Designing a minibinder against a DUF4437 domain-containing protein

The target is a DUF4437 domain-containing protein from Pseudomonadota, and the sequence used may be one domain of it.

Target sequence: MGAMNYVSLVAGLALSLTVSGVYGADDLPSGAVRITPKELKWGPGRLPGQELAPLLGDGTKPGPYVQRVKFPANYTAQAHSHPEDRTYTVISGTWYVGYGDKLDPAKLKALPAGSFHTEPANVSHFVVTKKEGAIVQISGTGPTATKFVDPAHAPKK

Starting binder, 63 residues: NKEERERKKEQLEYKRKNFKDLEKQFQEMLKKDPNPDPKKVEDMKDVMISMLLRMEQIMKELQ

Here is the predicted structure of the unmutated complex.
């Protein structure tokens, strides 16, 4: 009598677990993201010479976003700011970042792969890459924008 | 491919302007302090060299 009840419960649980598998090769729960580096969709970045690959959301629209930006070797971004708080993780290469309203090479700090830094809303900063270039992963809440401290440093369109 | 070449020419002009602005900033720093910190001078020159290398790479891509 008791053994038949346990067998029925076990069979029901086993069937339920096999039928309700939430994570398959082609299945993700709503809102879940799981991306390998090869699956990244690289396109033109927000500044000339950069590339950008989205991971979550779209930084041009309201809501959370995560993206990677690839900076070529020997790239310089003049002092600028963003309207939203940002976090940065350095994925590869070396990221040289400083804070201030004017590019000041003496204020740059070298951030190798694995490093972390932030850009609080409207805080001006500037960036250099050297021989290695850099890939950084950026998170924030959009919409994002880029405002150069000196408008003459803004690229065309 | 013609549009890509034009974008690279615009990128090169943009980088030249950025270099000239940093060079001017360097000259103003030297005017204000005739004995500047050698580390600041080295850092300035290093970024200026980096800018020149980037412009050289863009010029190679236009050839």
């Amino acid at each position: 009598m008791g053994a038949m009840n346990y067998v029925s419960l076990v069979a029901g649980l086993a069937l339920s677990l096999t039928v309700s598998g939430v994570y398959g090769a082609d299945d993700l729960p709503s809102g879940a993201v799981r991306i390998t580096p090869k699956e990244l969709k690289w396109g033109p970045g927000r500044l000339p010479g950069q590339e950008l690959a989205p991971l979550l959301g779209d930084g041009t629209k309201p809501g959370p976003y995560v993206q990677r930006v690839k900076f070529p070797a020997n790239y310089t971004a003049q002092a600028h700011s963003h309207p939203e708080d940002r976090t940065y993780t350095v994925i590869s290469g070396t990221w040289y970042v400083g804070y201030g309203d004017k590019l000041d090479p003496a204020k740059l700090k070298a951030l190798p792969a694995g490093s972390f830094h932030t850009e609080p809303a409207n805080v001006s900063h500037f960036v250099v890459t050297k021989k290695e270039g850099a890939i950084v992963q950026i998170s924030g809440t959009g919409p994002t924008a880029t405002k150069f401290v000196d408008p003459a440093h803004a690229p065309k369109k | 491919n013609k549009e890509e070449r034009e974008r690279k020419k615009e990128q090169l002009e943009y980088k030249r302007k950025n270099f000239k602005d940093l060079e001017k900033q360097f000259q103003e720093m030297l005017k204000k302090d005739p004995n500047p910190d050698p580390k600041k001078v080295e850092d300035m020159k290093d970024v200026m060299i980096s800018m020149l290398l980037r412009m050289e790479q863009i010029m190679k891509e236009l050839q």

The site combines strands, loops and short helical stretches. The binder's first helix runs past target P48, Q78 and H153, while its second lies against target N74, P105, V128 and K130. Nothing is measured in a lab: the structures and the effect of every change come from computational prediction. Each round mutates the parent sequence, meaning the best design so far.

What does K15L/L53S do, with one mutation in each helix? Predicted affinity falls, and the parent sequence stays. Leucine at 15 rests against target Y75, which the lysine only grazed, but serine at 53 gives up most of leucine's contact with target N74. Binder Y14 also loses a hydrogen bond to the backbone of target H153. These losses may outweigh the new nonpolar contact.

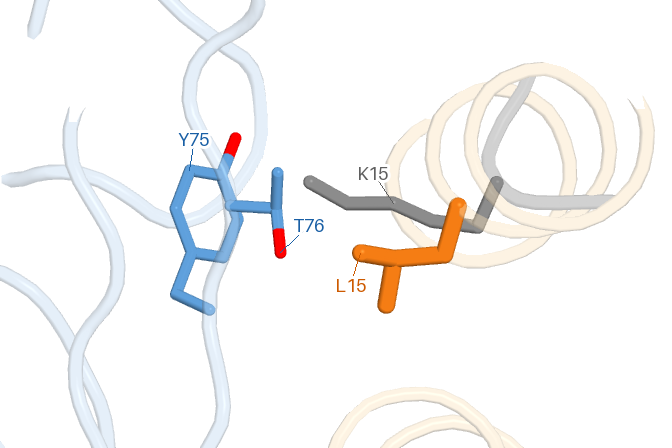
K15L beside target Y75 and T76, with the old side chain in gray, the new one in orange and target residues in blue. Each close-up shows one of several predicted models, with close polar atoms joined by dashes; the description keeps to bonds found in a majority of the models.

How does D21N/L53F fare? Predicted affinity falls sharply, and the pair is dropped. In the parent sequence, D21 hydrogen-bonds to target H153 and L53 lies against target N74. The variant removes a charge from one and adds a bulky ring at the other, but it cannot be placed reliably on the target, so no new contacts can explain the loss.

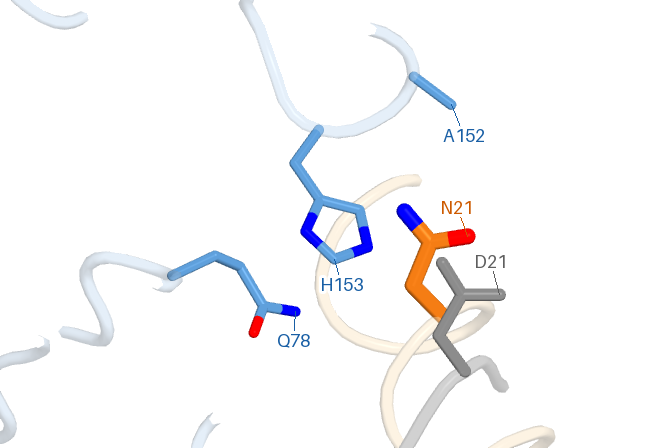
D21N with target Q78, A152 and H153.

What happens with D21E/D43A? Predicted affinity rises, and both mutations enter the parent sequence. The longer glutamate keeps the hydrogen bond to target H153. Alanine at 43, in the second helix, still touches target P105, though no longer A106, and removing a charge beside these nonpolar residues plausibly helps. Binder E10 also gains a salt bridge to target K157, so the benefit cannot be assigned to one change.

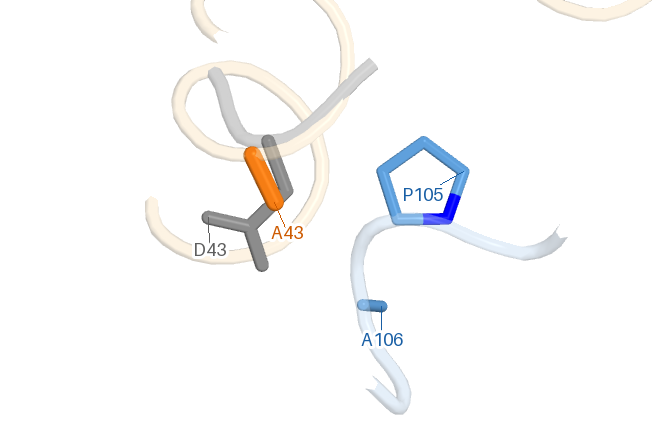
D43A next to target P105 and A106.

What comes of D46Q/S50L in the second helix? There is a large decrease in predicted affinity, and neither mutation is kept. In the parent sequence, D46 forms a salt bridge with target K130 and S50 hydrogen-bonds to target N74. Glutamine lacks the charge for the first interaction, and leucine lacks the hydroxyl for the second. That is a likely explanation, although the variant's placement is too uncertain to show its contacts.

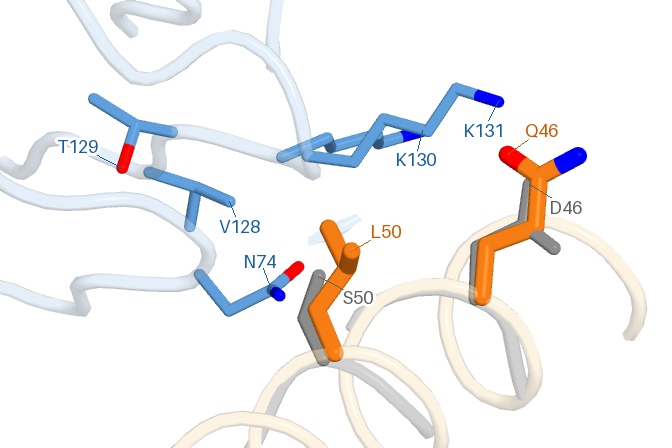
S50L and D46Q, laid onto the earlier design's pose, with target N74, V128, T129, K130 and K131.

Where does Q11E/K15Q in the first helix lead? Predicted affinity increases, and this becomes the parent sequence. Glutamine at 11 touched target P48, whereas glutamate reaches G49 and Y75 as well. Position 15 still only brushes target Y75 and T76. Nearby, binder R7 gains contact with target P44 and a hydrogen bond to the backbone of target L47, while binder E10 trades its salt bridge for contact with target P48. The helix seems to settle better against this loop.

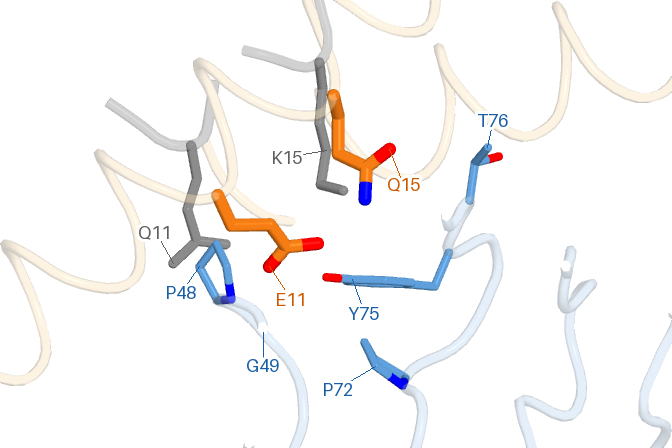
Q11E and K15Q among target P48, G49, P72, Y75 and T76.

What is the effect of R7K/E11A? The pair lowers predicted affinity and is set aside. Arginine hydrogen-bonds to the backbone of target L47 and Q50, while lysine makes neither bond and only skims target P44. Alanine at 11 retains target P48 but loses G49 and Y75. Arginine's broad, branched tip probably suits the loop backbone better than a single amine, though either mutation could account for the decrease.

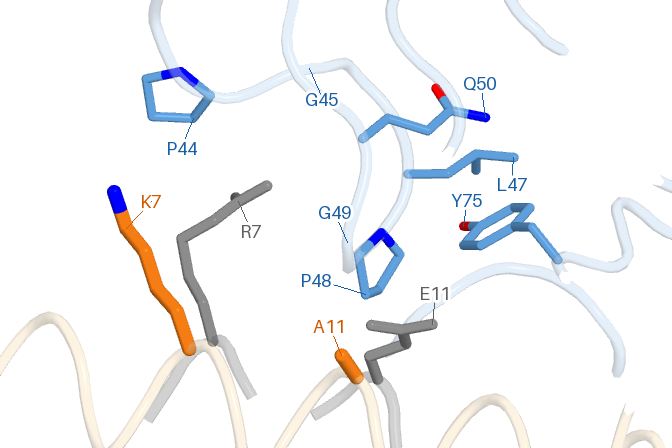
R7K and E11A with target P44, G45, L47, P48, G49, Q50 and Y75.

How does the second helix take D46Y/V47H? Predicted affinity decreases, so the parent sequence stands. Histidine at 47 keeps valine's contacts with target P105 and V128 and adds a hydrogen bond to target T76. Tyrosine at 46 lies against target K130 but cannot replace the salt bridge. The added bond apparently does not make up for what is lost, which includes binder R7's bond to target L47.

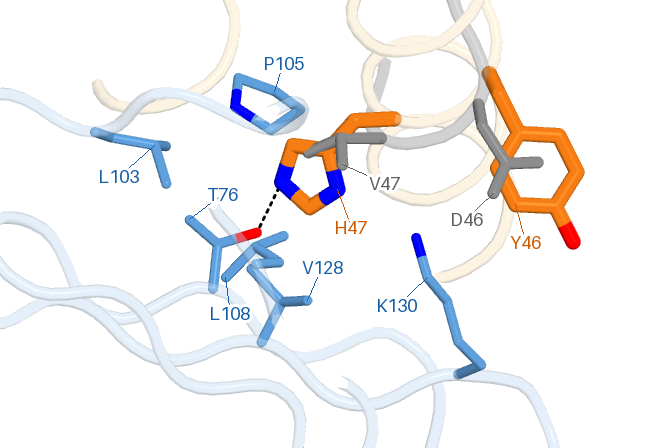
V47H and D46Y with target T76, L103, P105, L108, V128 and K130.

What does E11Y/N18L bring? A steep fall in predicted affinity rules it out. Asparagine at 18 hydrogen-bonds to target Q78 and the backbone of target T76. Leucine touches target Q78 and L103 but has no polar group to make those bonds. Tyrosine at 11 loses target G49, and binder R7 and E10 lose contacts with target P44 and P48. More hydrophobic bulk seems a poor exchange here.

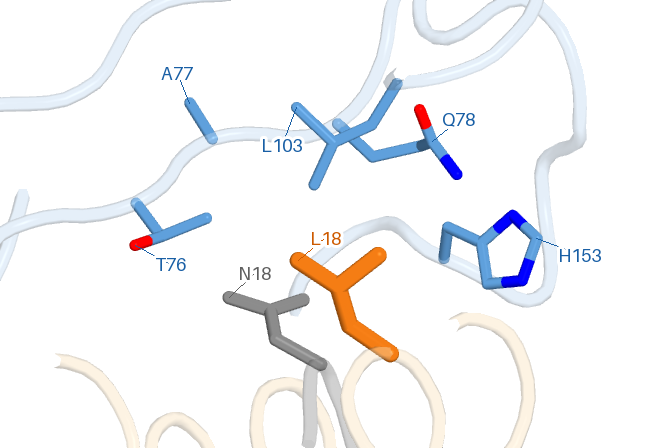
N18L surrounded by target T76, A77, Q78, L103 and H153.

How does Y14Q/R54Y compare with the parent sequence? Its predicted affinity is lower, and it is not kept. Y14, in the first helix, contacts target Y75 and P155 and hydrogen-bonds to the backbone of target Q78, whereas glutamine touches only target H153. Tyrosine at 54 keeps arginine's contacts with target P72 and N74 and adds Y75. The contacts point more toward position 14, but the two effects are not separated.

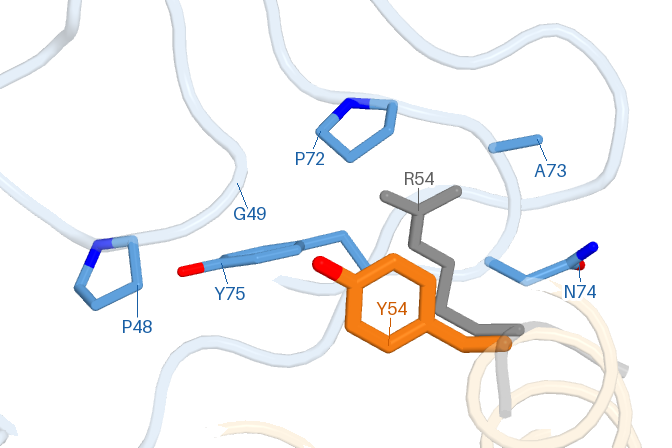
R54Y with target P48, G49, P72, A73, N74 and Y75.

What follows from Q15K/E21I? Predicted affinity falls, and Q15 and E21 stay. The restored lysine engages target Y75 and hydrogen-bonds to the backbone of target T76, which is more than glutamine does. Isoleucine touches target H153, as E21 does in the current parent sequence. These local contacts do not explain the result, but binder R7, E10 and E11 each lose an interaction, suggesting a cost farther along the helix.

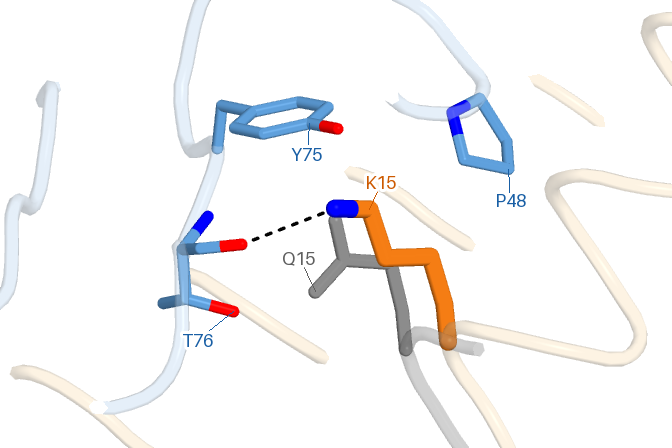
Q15K near target P48, Y75 and T76.

What about Y14S/N18Q, a helical turn apart? The outcome is a decrease in predicted affinity, so both are discarded. Serine at 14 makes no lasting contact with the target, probably because it is too short to span the space the ring filled. Glutamine at 18 keeps the hydrogen bond to target Q78 but loses the one to the backbone of target T76, suggesting that asparagine's length fits better.

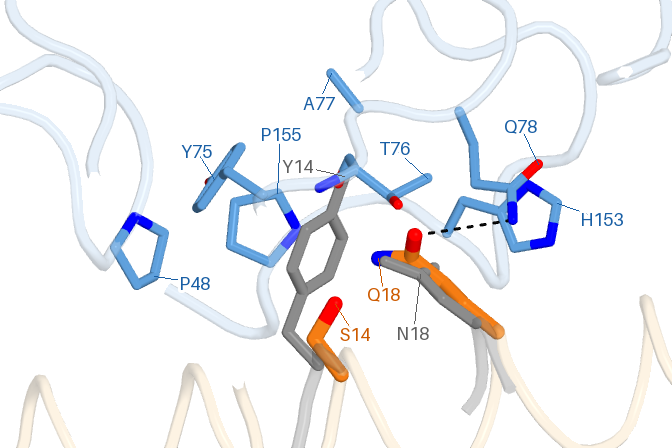
Y14S and N18Q with target P48, Y75, T76, A77, Q78, H153 and P155.

How does M44A/V47I turn out? Predicted affinity is essentially unchanged, and the parent sequence is retained. Alanine at 44 gives up most of methionine's contact with target P105. Isoleucine at 47 holds target P105 and V128 and extends to L108, as suits a nonpolar side chain on a nonpolar patch. A loss and a gain may cancel, or neither may matter much.

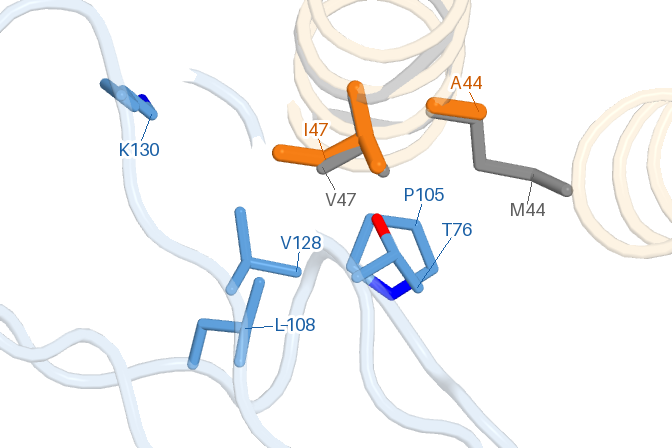
V47I and M44A with target T76, P105, L108, V128 and K130.

What does Q25G/L53M change? Predicted affinity holds about level, so the parent sequence stays. Glycine at 25, in the first helix, loses glutamine's contact with target K102. Methionine at 53 only grazes target N74 and K131, where leucine sat against N74. Since both contacts fade without a clear penalty, neither seems central to the interface.

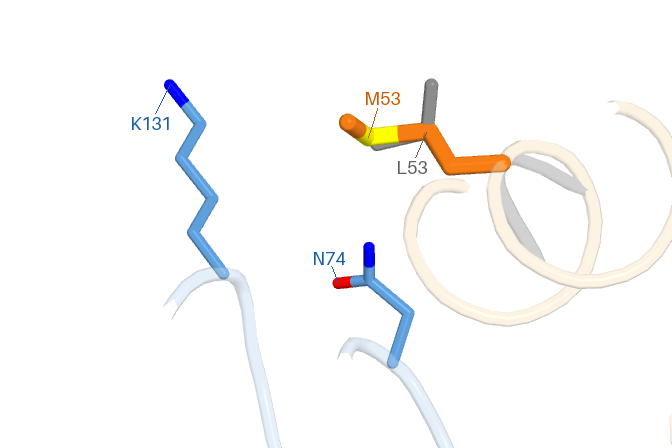
L53M beside target N74 and K131.

What is the result of E11D/M44Y? Predicted affinity decreases, and the pair is left behind. Aspartate preserves the charge at 11 and the contacts with target P48 and G49, but it no longer reaches target Y75. Tyrosine at 44 meets target P105 just as methionine did, adding bulk without a new partner. Length may therefore matter at 11, though a cost from the tyrosine cannot be excluded.

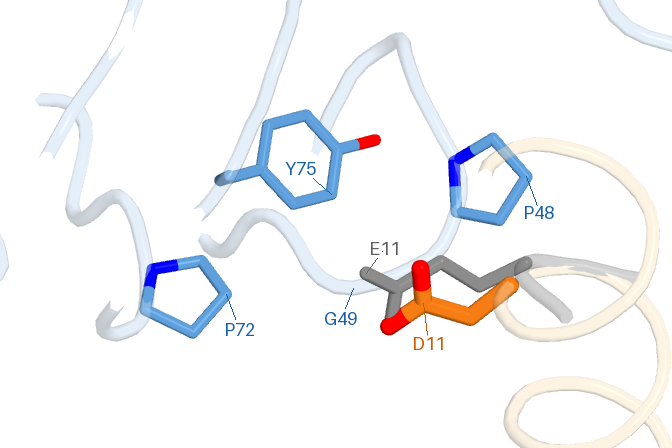
E11D with target P48, G49, P72 and Y75.

How does A43K/R54D perform? Predicted affinity falls a long way, and neither is carried forward. Lysine at 43 contacts target P105 and A106, as alanine does in the current parent sequence, but puts a charge beside them. The short, acidic aspartate at 54 keeps target N74 and loses P72. The salt bridge from binder D46 to target K130 also disappears, so the pair may unsettle the second helix more widely.

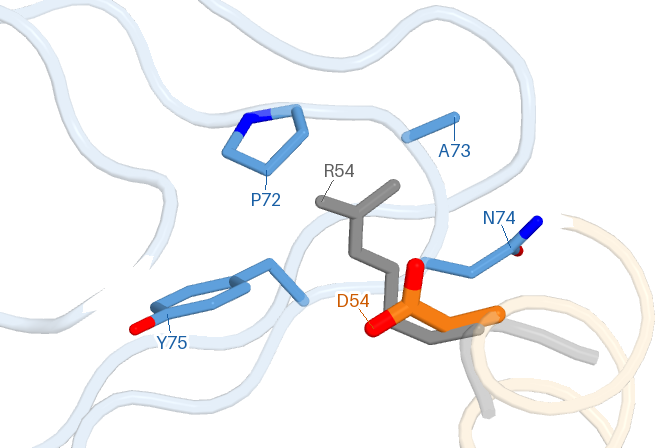
R54D with target P72, A73, N74 and Y75.

What does Q25Y/R54L yield? Lower predicted affinity leaves the parent sequence in place. Tyrosine at 25 touches target K102 as glutamine did. Leucine at 54 keeps target N74 and exchanges P72 for Y75, while binder R7 loses its bond to target L47. Reach alone probably does not explain the preference for R54, since tyrosine there retained P72 and also belonged to a losing pair.

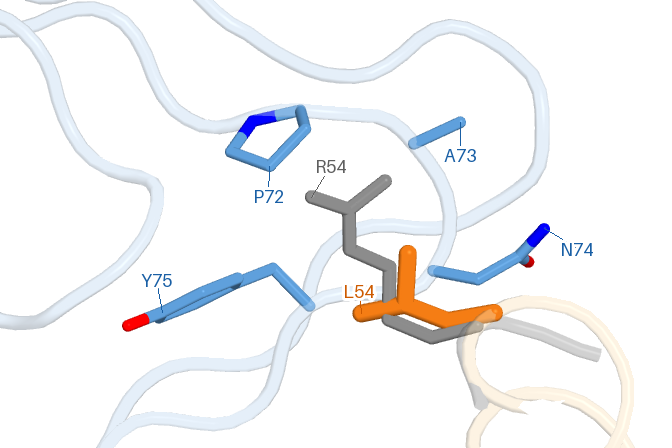
R54L alongside target P72, A73, N74 and Y75.

What happens when the mutations are E11R/D46Y? Predicted affinity decreases steeply, and the variant is rejected. Arginine reverses the charge at 11 and loses target Y75, while binder R7 loses its hold on target P44 and L47, perhaps because the neighboring arginines repel each other. Tyrosine at 46 now has no stable target contact, and the salt bridge to target K130 is gone. Both helices give up interactions.

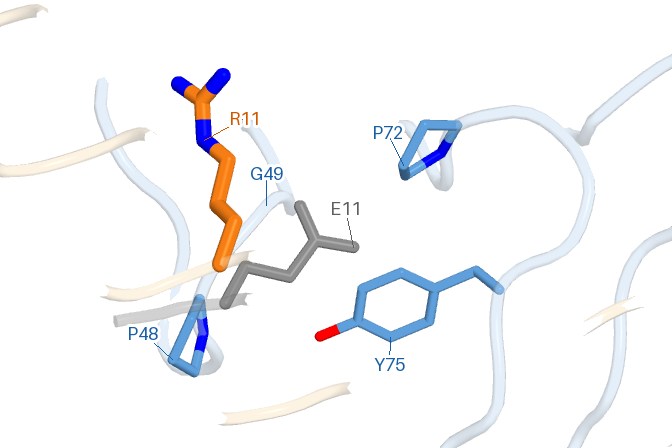
E11R with target P48, G49, P72 and Y75.

Where does E11Q/A43Q leave the design? Predicted affinity falls, so E11 and A43 remain. Glutamine at 11 touches the same target residues as glutamate, P48, G49 and Y75, and glutamine at 43 keeps target P105 and A106. Those contacts offer no explanation. Binder R7 does lose its bond to the backbone of target L47, hinting that the negative charge at 11 may help position the arginine.

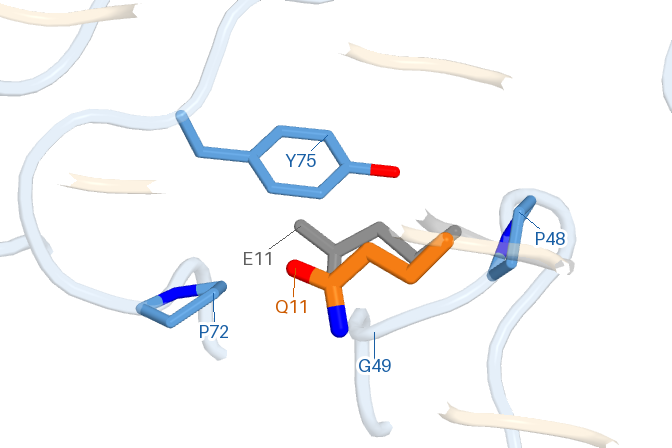
E11Q next to target P48, G49, P72 and Y75.

How does E11L/S50T come out? The fall in predicted affinity is large, and the parent sequence is unchanged. Leucine at 11 preserves glutamate's contacts, yet binder R7 again loses target P44 and L47. Threonine at 50 still touches target N74 but no longer hydrogen-bonds to it. Its extra methyl group may turn the hydroxyl away in a tight space, although the mutation at 11 could contribute as much.

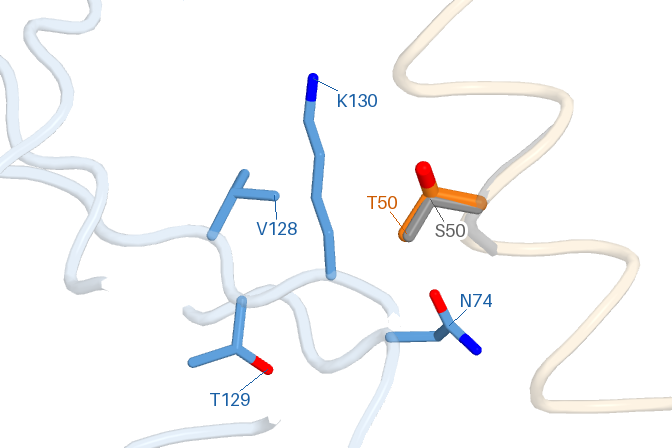
S50T with target N74, V128, T129 and K130.

Which design is best overall? It is the one from round five, carrying Q11E/K15Q/D21E/D43A. Its predicted affinity is far higher than that of the starting binder, and its interface is modelled with confidence.

Final sequence: NKEERERKKEELEYQRKNFKELEKQFQEMLKKDPNPDPKKVEAMKDVMISMLLRMEQIMKELQ

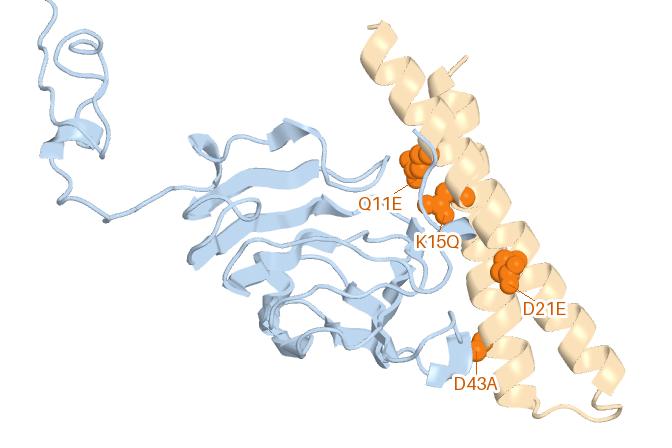
The whole final complex, with the target in pale blue, the binder in pale orange and the side chains that differ from the start as orange spheres.

What does this target want from a binder? Every round changes two positions, so these preferences are inferences. On the first helix, the predictions favor arginine at 7 to bond with the loop backbone at target L47 and Q50, and glutamate at 11 against target P48, G49 and Y75. They favor tyrosine at 14 to span target Y75 and P155, and asparagine at 18 to bond with target T76 and Q78. Glutamine at 15 and glutamate at 21, the latter beside target H153, complete the preferred set.

On the second helix, the predictions favor aspartate at 46 for the salt bridge to target K130, a small serine at 50 to hydrogen-bond with target N74, and arginine at 54 along target P72 and N74. The nonpolar patch around target P105 and V128 suits alanine at 43 and valine or isoleucine at 47. Positions 25, 44 and 53 accept some changes, though every pair placing an aromatic ring at one of them lowers predicted affinity.

The predictions weigh against removing the acids at 11 and 46, enlarging position 50, losing the ring at 14, or trading the hydrogen bonds at 18 for hydrophobic bulk. A mutation that adds local contacts is worth judging by the whole interface, since such gains often come with lost bonds elsewhere.